A binder for the SH2 domain of human SH2 domain-containing protein 4A faces a mixed chemical problem. The site places positively charged side chains beside exposed backbone and nonpolar patches, and any polar group that the binder shields from water needs a new partner.

The target sequence is: WFHGILTLKKANELLLSTGMPGSFLIRVSERIKGYALSYLSEDGCKHFLIDASADAYSFLGVDQLQHATLADLVEYHKEEPITSLGKELLLYPC

The starting design, a 64-residue minibinder, is: SNSSNEDEEERIEFMMNAIAEKLVKKMEKKGMDPEEIKKYLKVKSLEERKKAYEELKKMLKKLQ

Modelled complex:
Amino acid sequence: WFHGILTLKKANELLLSTGMPGSFLIRVSERIKGYALSYLSEDGCKHFLIDASADAYSFLGVDQLQHATLADLVEYHKEEPITSLGKELLLYPC
Amino acid sequence: SNSSNEDEEERIEFMMNAIAEKLVKKMEKKGMDPEEIKKYLKVKSLEERKKAYEELKKMLKKLQ
Repeated sequence: WFHGILTLKKANELLLSTGMPGSFLIRVSERIKGYALSYLSEDGCKHFLIDASADAYSFLGVDQLQHATLADLVEYHKEEPITSLGKELLLYPC
Repeated sequence: SNSSNEDEEERIEFMMNAIAEKLVKKMEKKGMDPEEIKKYLKVKSLEERKKAYEELKKMLKKLQ
């Protein structure tokens, strides 16, 4: 699920090609200087910024829960939604 | 070029997700139903997303 440097457009293409809501990947965004989680929902693709500034990982501006590694963040959100409305679960690594 | 639109699209996406969750949490604390926020998150075009972001900002400001 880790893709290194990948554009928004390429992430969207990969996710849409799976055809499976719950598909996800982590990528590096050069513009934001950070990691992003890209996710396929029933309503299309979503992208969340990951804050890595405190030697831990969290979804910037979305919650305050911090994880020691990106793998820990991914594992936690297999069963815990990222947002309360969107109910995003990281089911299918892309 | 497409790269400048893609940068702006990506930035708006991150900002929309952050402000929407902050607004939802404030609405829930005030006993309001946040279901209406979903319509702002479903818009597709860059221009519609920019407008949705500004509407979410106005809504959040009214609750603060």

All structures and effects described here are predictions from a model, and none has been checked by experiment. The binder's first helix supplies most of the starting interface, while its second reaches target D43 and L85. Each mutant is made from and compared with the reference, the best design so far.

What does E10L+A18G, in the first helix, do to the starting design? Predicted affinity is far lower. In the reference, binder E10 forms a salt bridge with target R27 and a hydrogen bond with target S29, while binder A18 rests on target G61. The mutant cannot be placed reliably. Leucine cannot replace those polar bonds, and glycine tends to loosen helices, so either mutation could be responsible.

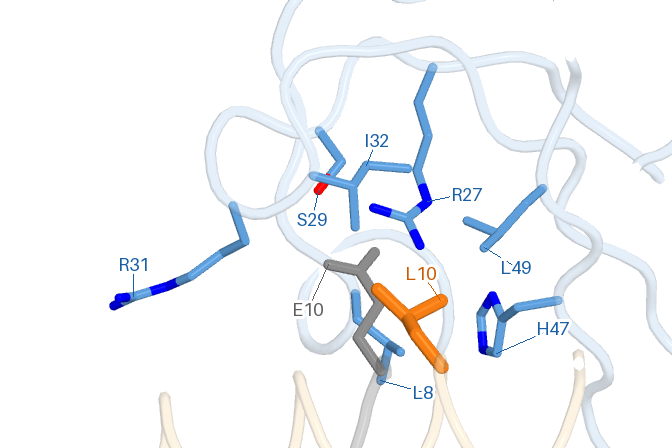
E10L is shown near target R27 and S29, with the old side chain gray, the new one orange and target residues blue. Only one of the repeated predictions is pictured each time, with dashes for its possible hydrogen bonds; only those that persist from model to model count as bonds in the text.

How does A18L+K25L fare? Predicted binding is greatly reduced, and no dependable arrangement of the complex emerges. Leucine may be too bulky for the space binder A18 occupies against target G61, and its side chain cannot make the hydrogen bond from binder K25 to the backbone of target V62.

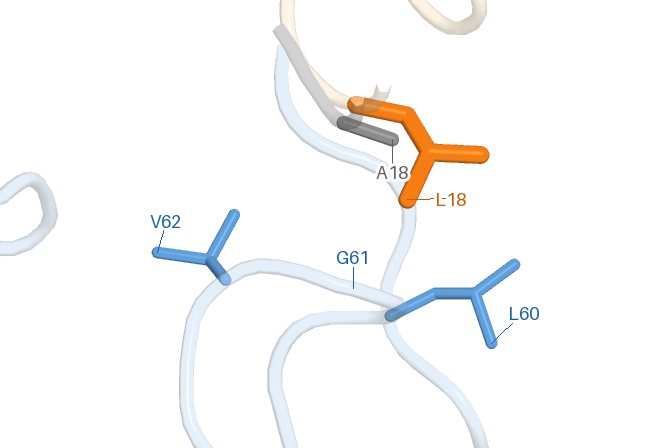
A18L is shown beside target L60, G61 and V62.

What follows from E6K+E21T+E28L, spread along the first helix? The modelled interface deteriorates sharply, leaving the binder's position uncertain. In the reference, binder E6 hydrogen-bonds to the backbone of target L8 and K9, binder E21 lies against target V62 and T83, and binder E28 grazes target S84. Lysine cannot accept hydrogen bonds as glutamate does, which is one possible cause among the three mutations.

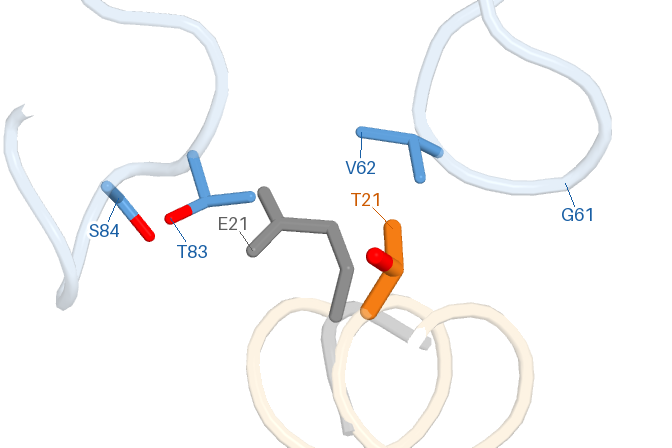
E21T, overlaid on the reference pose, is shown near target V62, T83 and S84.

What about P34V+S45T+E47A, in the loops and third helix? Predicted affinity is higher, and this mutant becomes the reference. Binder P34 only brushes target L85, whereas V34 packs against it, plausibly giving better cover to a nonpolar side chain. Binder positions 45 and 47 have no lasting target contact before or after, though they could act through the fold. The gain comes despite the loss of binder A18's contact with target G61 and binder K25's bond to target V62.

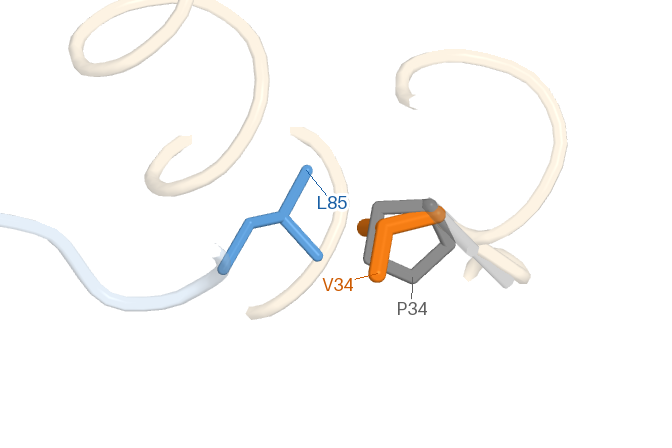
P34V is shown next to target L85.

How does the design respond to E13A+E21K+V24I? Predicted binding falls steeply, with no trustworthy pose. In the reference, binder E13 and E21 hydrogen-bond to the backbone of target H47 and S84, respectively, and binder V24 touches target L85. Shortening the first side chain, reversing the charge of the second and enlarging the third could each disturb how the first helix sits.

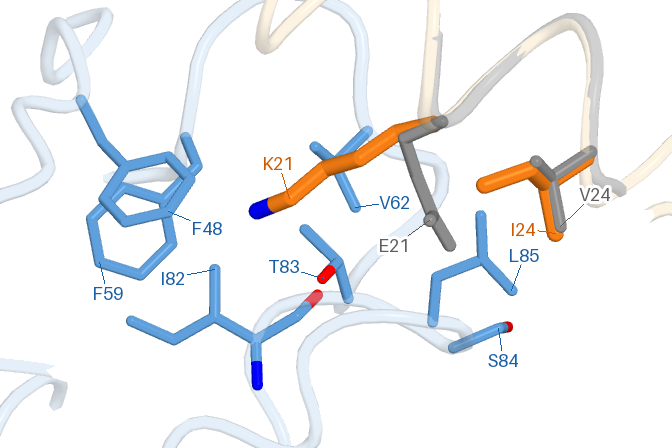
E21K and V24I, overlaid on the reference pose, are shown near target V62, T83, S84 and L85.

What is the effect of E6P+F14R? Predicted affinity is much lower, and the mutant's placement is unresolved. Binder F14 normally nestles among target I32, A36, H47, F48 and L49. Arginine would bring a charge into this largely nonpolar patch, close to target R27. Proline at binder position 6 also lacks the carboxylate suited to the backbone of target L8 and K9, so both mutations are suspects.

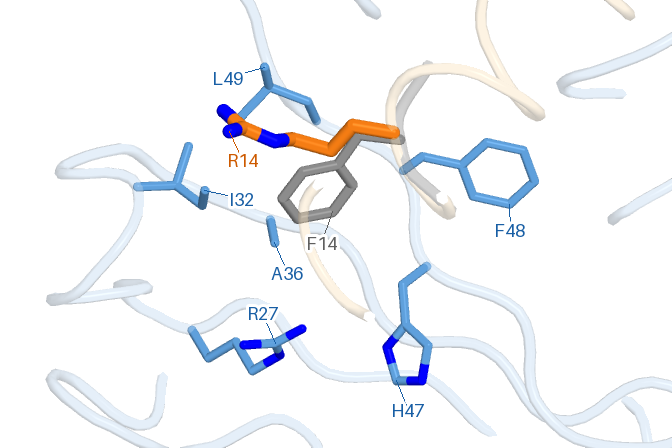
F14R, overlaid on the reference pose, is shown among target R27, I32, A36, H47, F48 and L49.

Where does E13I+I37V lead? The modelled interface improves, and both mutations are carried forward. Binder I13 gives up glutamate's hydrogen bond to the backbone of target H47 but lies against both H47 and target L8, suggesting that nonpolar cover suits this spot. In the second helix, binder V37 still meets target L85. Elsewhere, binder A18 regains target G61, binder E21 settles against target S84, and binder K42 forms a salt bridge with target D43. Neither mutation can take sole credit.

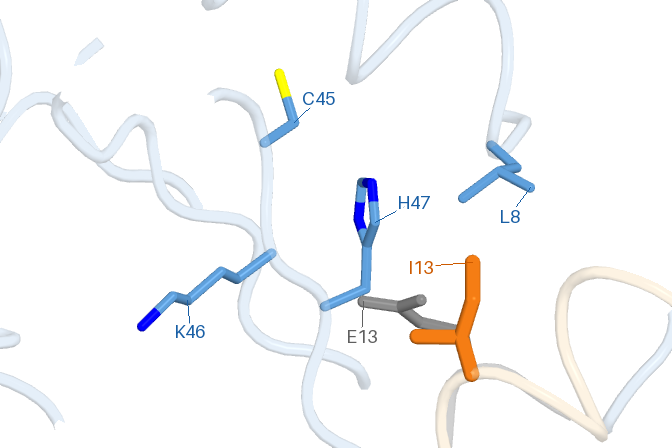
E13I is shown with target L8 and H47.

What happens with D7A+N17P? Predicted binding is reduced. Binder A7 loses aspartate's salt bridge to target R31. Binder P17 keeps asparagine's contact with target F48 but not its hydrogen bond to the backbone of target H47, and a mid-helix proline probably adds strain. Binder E6 also leaves target L8 and K9 and pairs with target R31 instead.

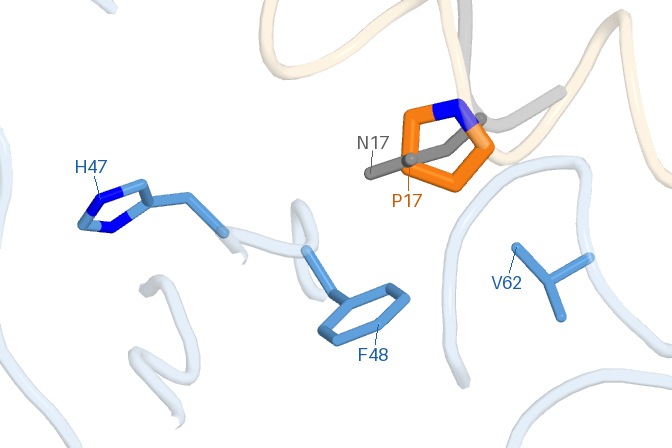
N17P is shown beside target H47, F48 and V62.

How does R11E+E28L compare with the reference? Its predicted affinity is far lower, and no convincing complex is modelled. Binder R11 leans on target I32 in the reference, while binder E28 has no persistent target contact. These contacts do not readily explain so large a drop, although the charge reversal might upset a helix already rich in acidic residues.

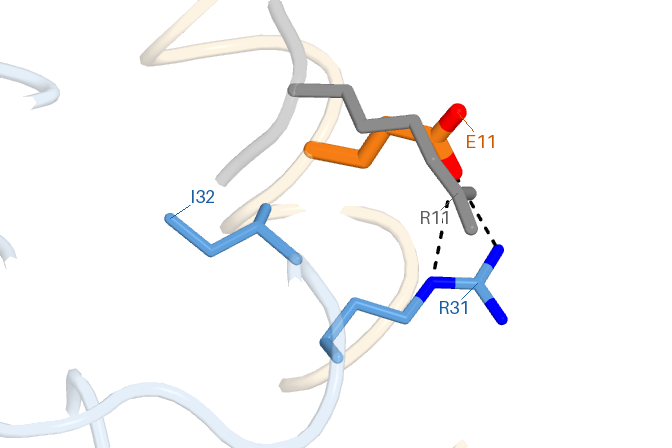
R11E is shown near target R31 and I32.

What comes of I13M+K26L? Predicted binding is essentially unchanged, so the reference stays. Binder M13 keeps the contact with target H47 but not the one with target L8, suggesting that another sizeable nonpolar side chain can serve here. Binder position 26 does not engage the target as either lysine or leucine.

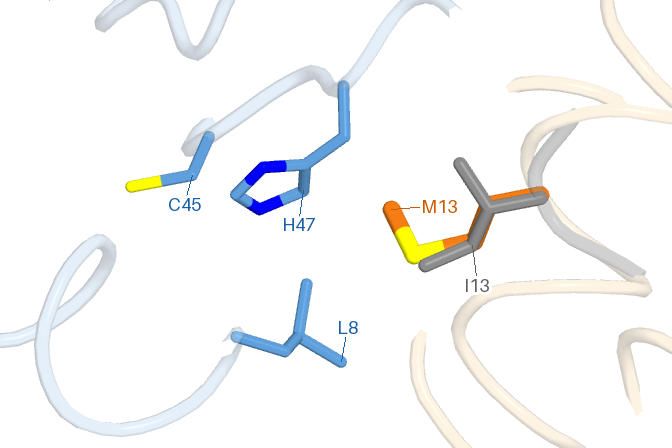
I13M is shown with target L8, C45 and H47.

And S4D+E28Q+K62A? Predicted affinity is about the same, and the mutations are not kept. Binder positions 4 and 62, in the first and third helices, form no stable contact in either version, and binder Q28 merely skims target S84. Such peripheral changes probably leave the main interface alone.

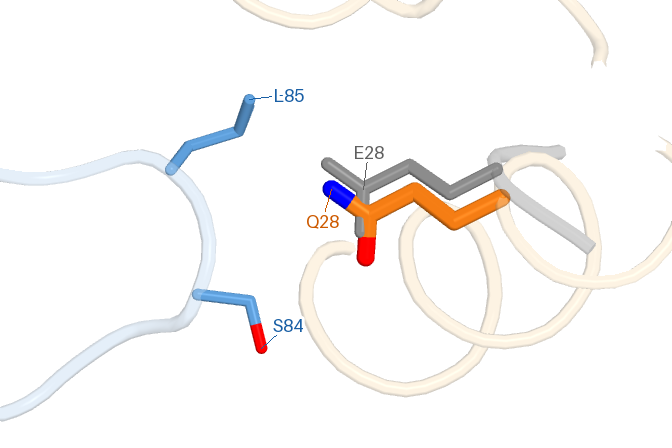
E28Q is shown near target S84 and L85.

What does D7A+I19L+E28Q do? Predicted binding is improved, making this the new reference. Binder A7 stays against target R31 without the salt bridge, binder L19 remains out of steady contact, and binder Q28 lightly touches target S84 and L85. Binder E10 also gains contact with target L8. No single cause stands out, but the D7 salt bridge appears dispensable, which points to proline as the likelier problem in D7A+N17P.

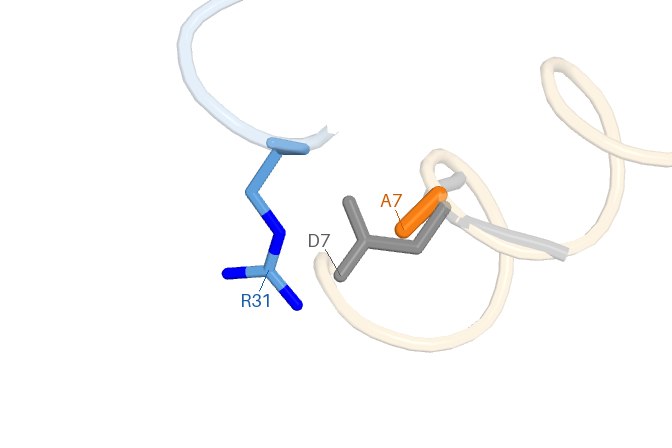
D7A is shown beside target R31.

How does N5D+I13S+V24A turn out? The modelled interface deteriorates. Where binder I13 covers target L8 and H47, the small, polar serine scarcely reaches H47. Binder A24 still meets target L85, now joined by binder V37, and binder position 5 stays outside the interface. Lost packing at position 13 is the most visible explanation, though it is not isolated.

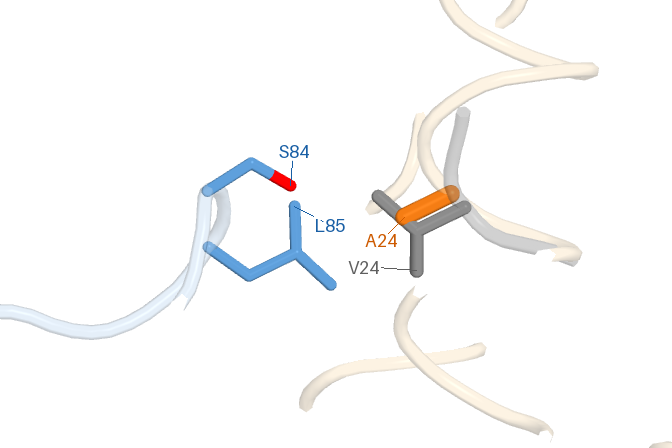
V24A is shown with target S84 and L85.

What is the result of N2S+F14I? Predicted affinity is lower. Binder I14 retains target I32 and L49 but loses target A36, H47 and F48, while binder position 2, in a loop, has no regular contact either way. Being nonpolar seems insufficient at position 14, where a broad aromatic ring probably fills the patch better than a shorter, branched side chain.

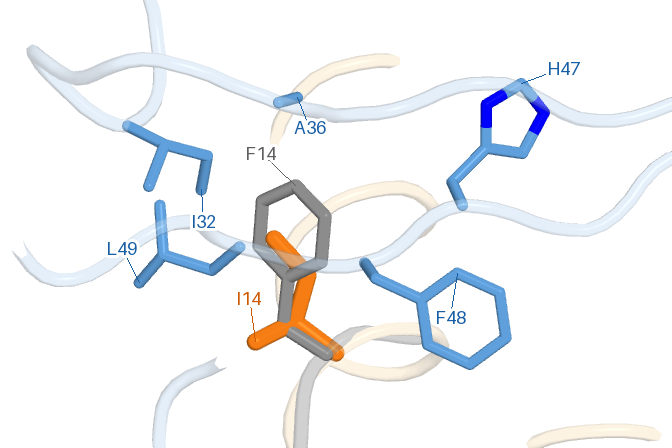
F14I is shown among target I32, A36, H47, F48 and L49.

Where does I13A+V24A+Y40L leave the design? Predicted binding is reduced. Binder A13 loses target L8 and hardly reaches target H47, and binder K42 loses its salt bridge with target D43. Binder A24 keeps target L85 and binder V37 gains it, while position 40 in the second helix remains uninvolved. Too little bulk at position 13 again fits, but V24A is shared with the I13S mutant and may contribute.

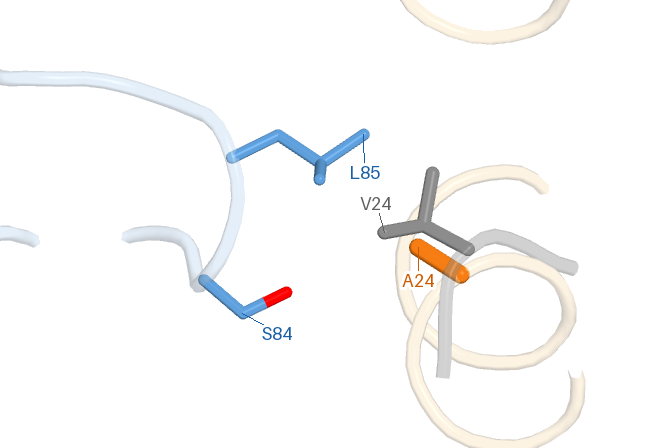
V24A is shown in this mutant beside target S84 and L85.

What does S3Q+A7Y+E10Y bring? The modelled interface deteriorates severely. Binder Q3 and Y7 both lie against target R31. Binder Y10 spreads over target L8, R27, S29, R31, I32 and L49 and hydrogen-bonds to R27, but glutamate's salt bridge and its bond to S29 are gone. Binder F14 trades target I32 for L60, binder I13 loses target L8, and binder E6 loses its bond to target K9. Wider contact apparently cannot make up for lost charge pairing and disturbed neighbours.

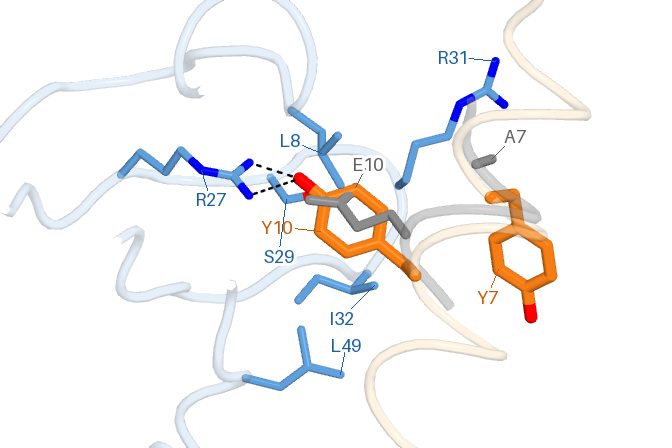
E10Y and A7Y are shown with target L8, R27, S29, R31, I32 and L49.

How does E6D+K25I fare? Predicted affinity is lower. Binder D6 keeps the negative charge but loses glutamate's hydrogen bonds to the backbone of target L8 and K9, along with its packing against L8, probably because it is one carbon shorter. Binder K25 only grazes target V62 and S84, and I25 only S84, so position 6 is the likelier cause.

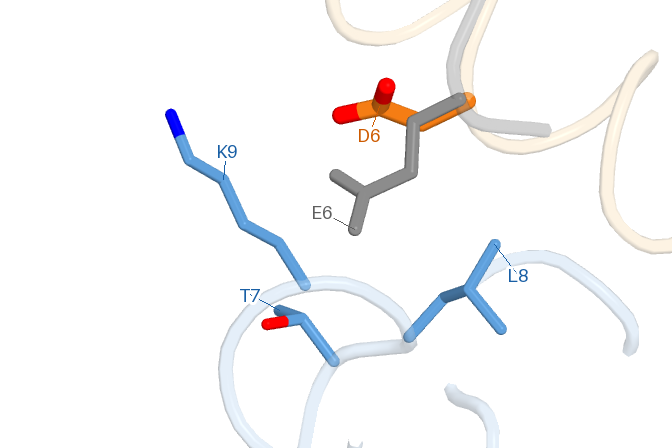
E6D is shown near target T7, L8 and K9.

The best design overall carries D7A+E13I+I19L+E28Q+P34V+I37V+S45T+E47A, and its predicted affinity is far higher than that of the starting design.

Its sequence is: SNSSNEAEEERIIFMMNALAEKLVKKMQKKGMDVEEVKKYLKVKTLAERKKAYEELKKMLKKLQ

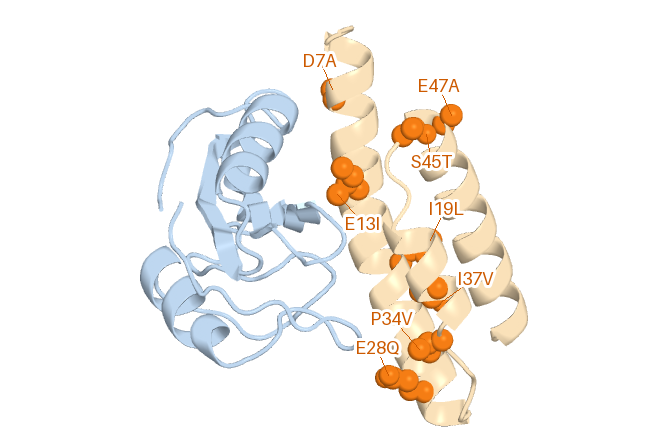
The whole final complex is shown with the target pale blue, the binder pale orange and the side chains that differ from the start as orange spheres.

Against this target, the predictions favor a helix that combines precisely placed polar groups with nonpolar cover. The polar side chains are binder E10 for target R27 and S29, binder E6 with the length to reach the backbone of target L8 and K9, and binder N17 and E21 for the backbone of target H47 and S84. From the second helix, binder K42 pairs with target D43. For packing, the predictions favor aromatic binder F14 in the patch around target L49, a sizeable nonpolar residue at binder position 13 over target H47, small binder A18 against target G61, and binder V24 and V34 around target L85. A salt bridge to target R31 appears optional.

Because the mutations come in groups, the cautions are inferences. The predictions argue against replacing the glutamates at binder positions 6, 10 and 21, shrinking position 13, removing the ring at position 14, or putting proline or glycine in the middle of the first helix.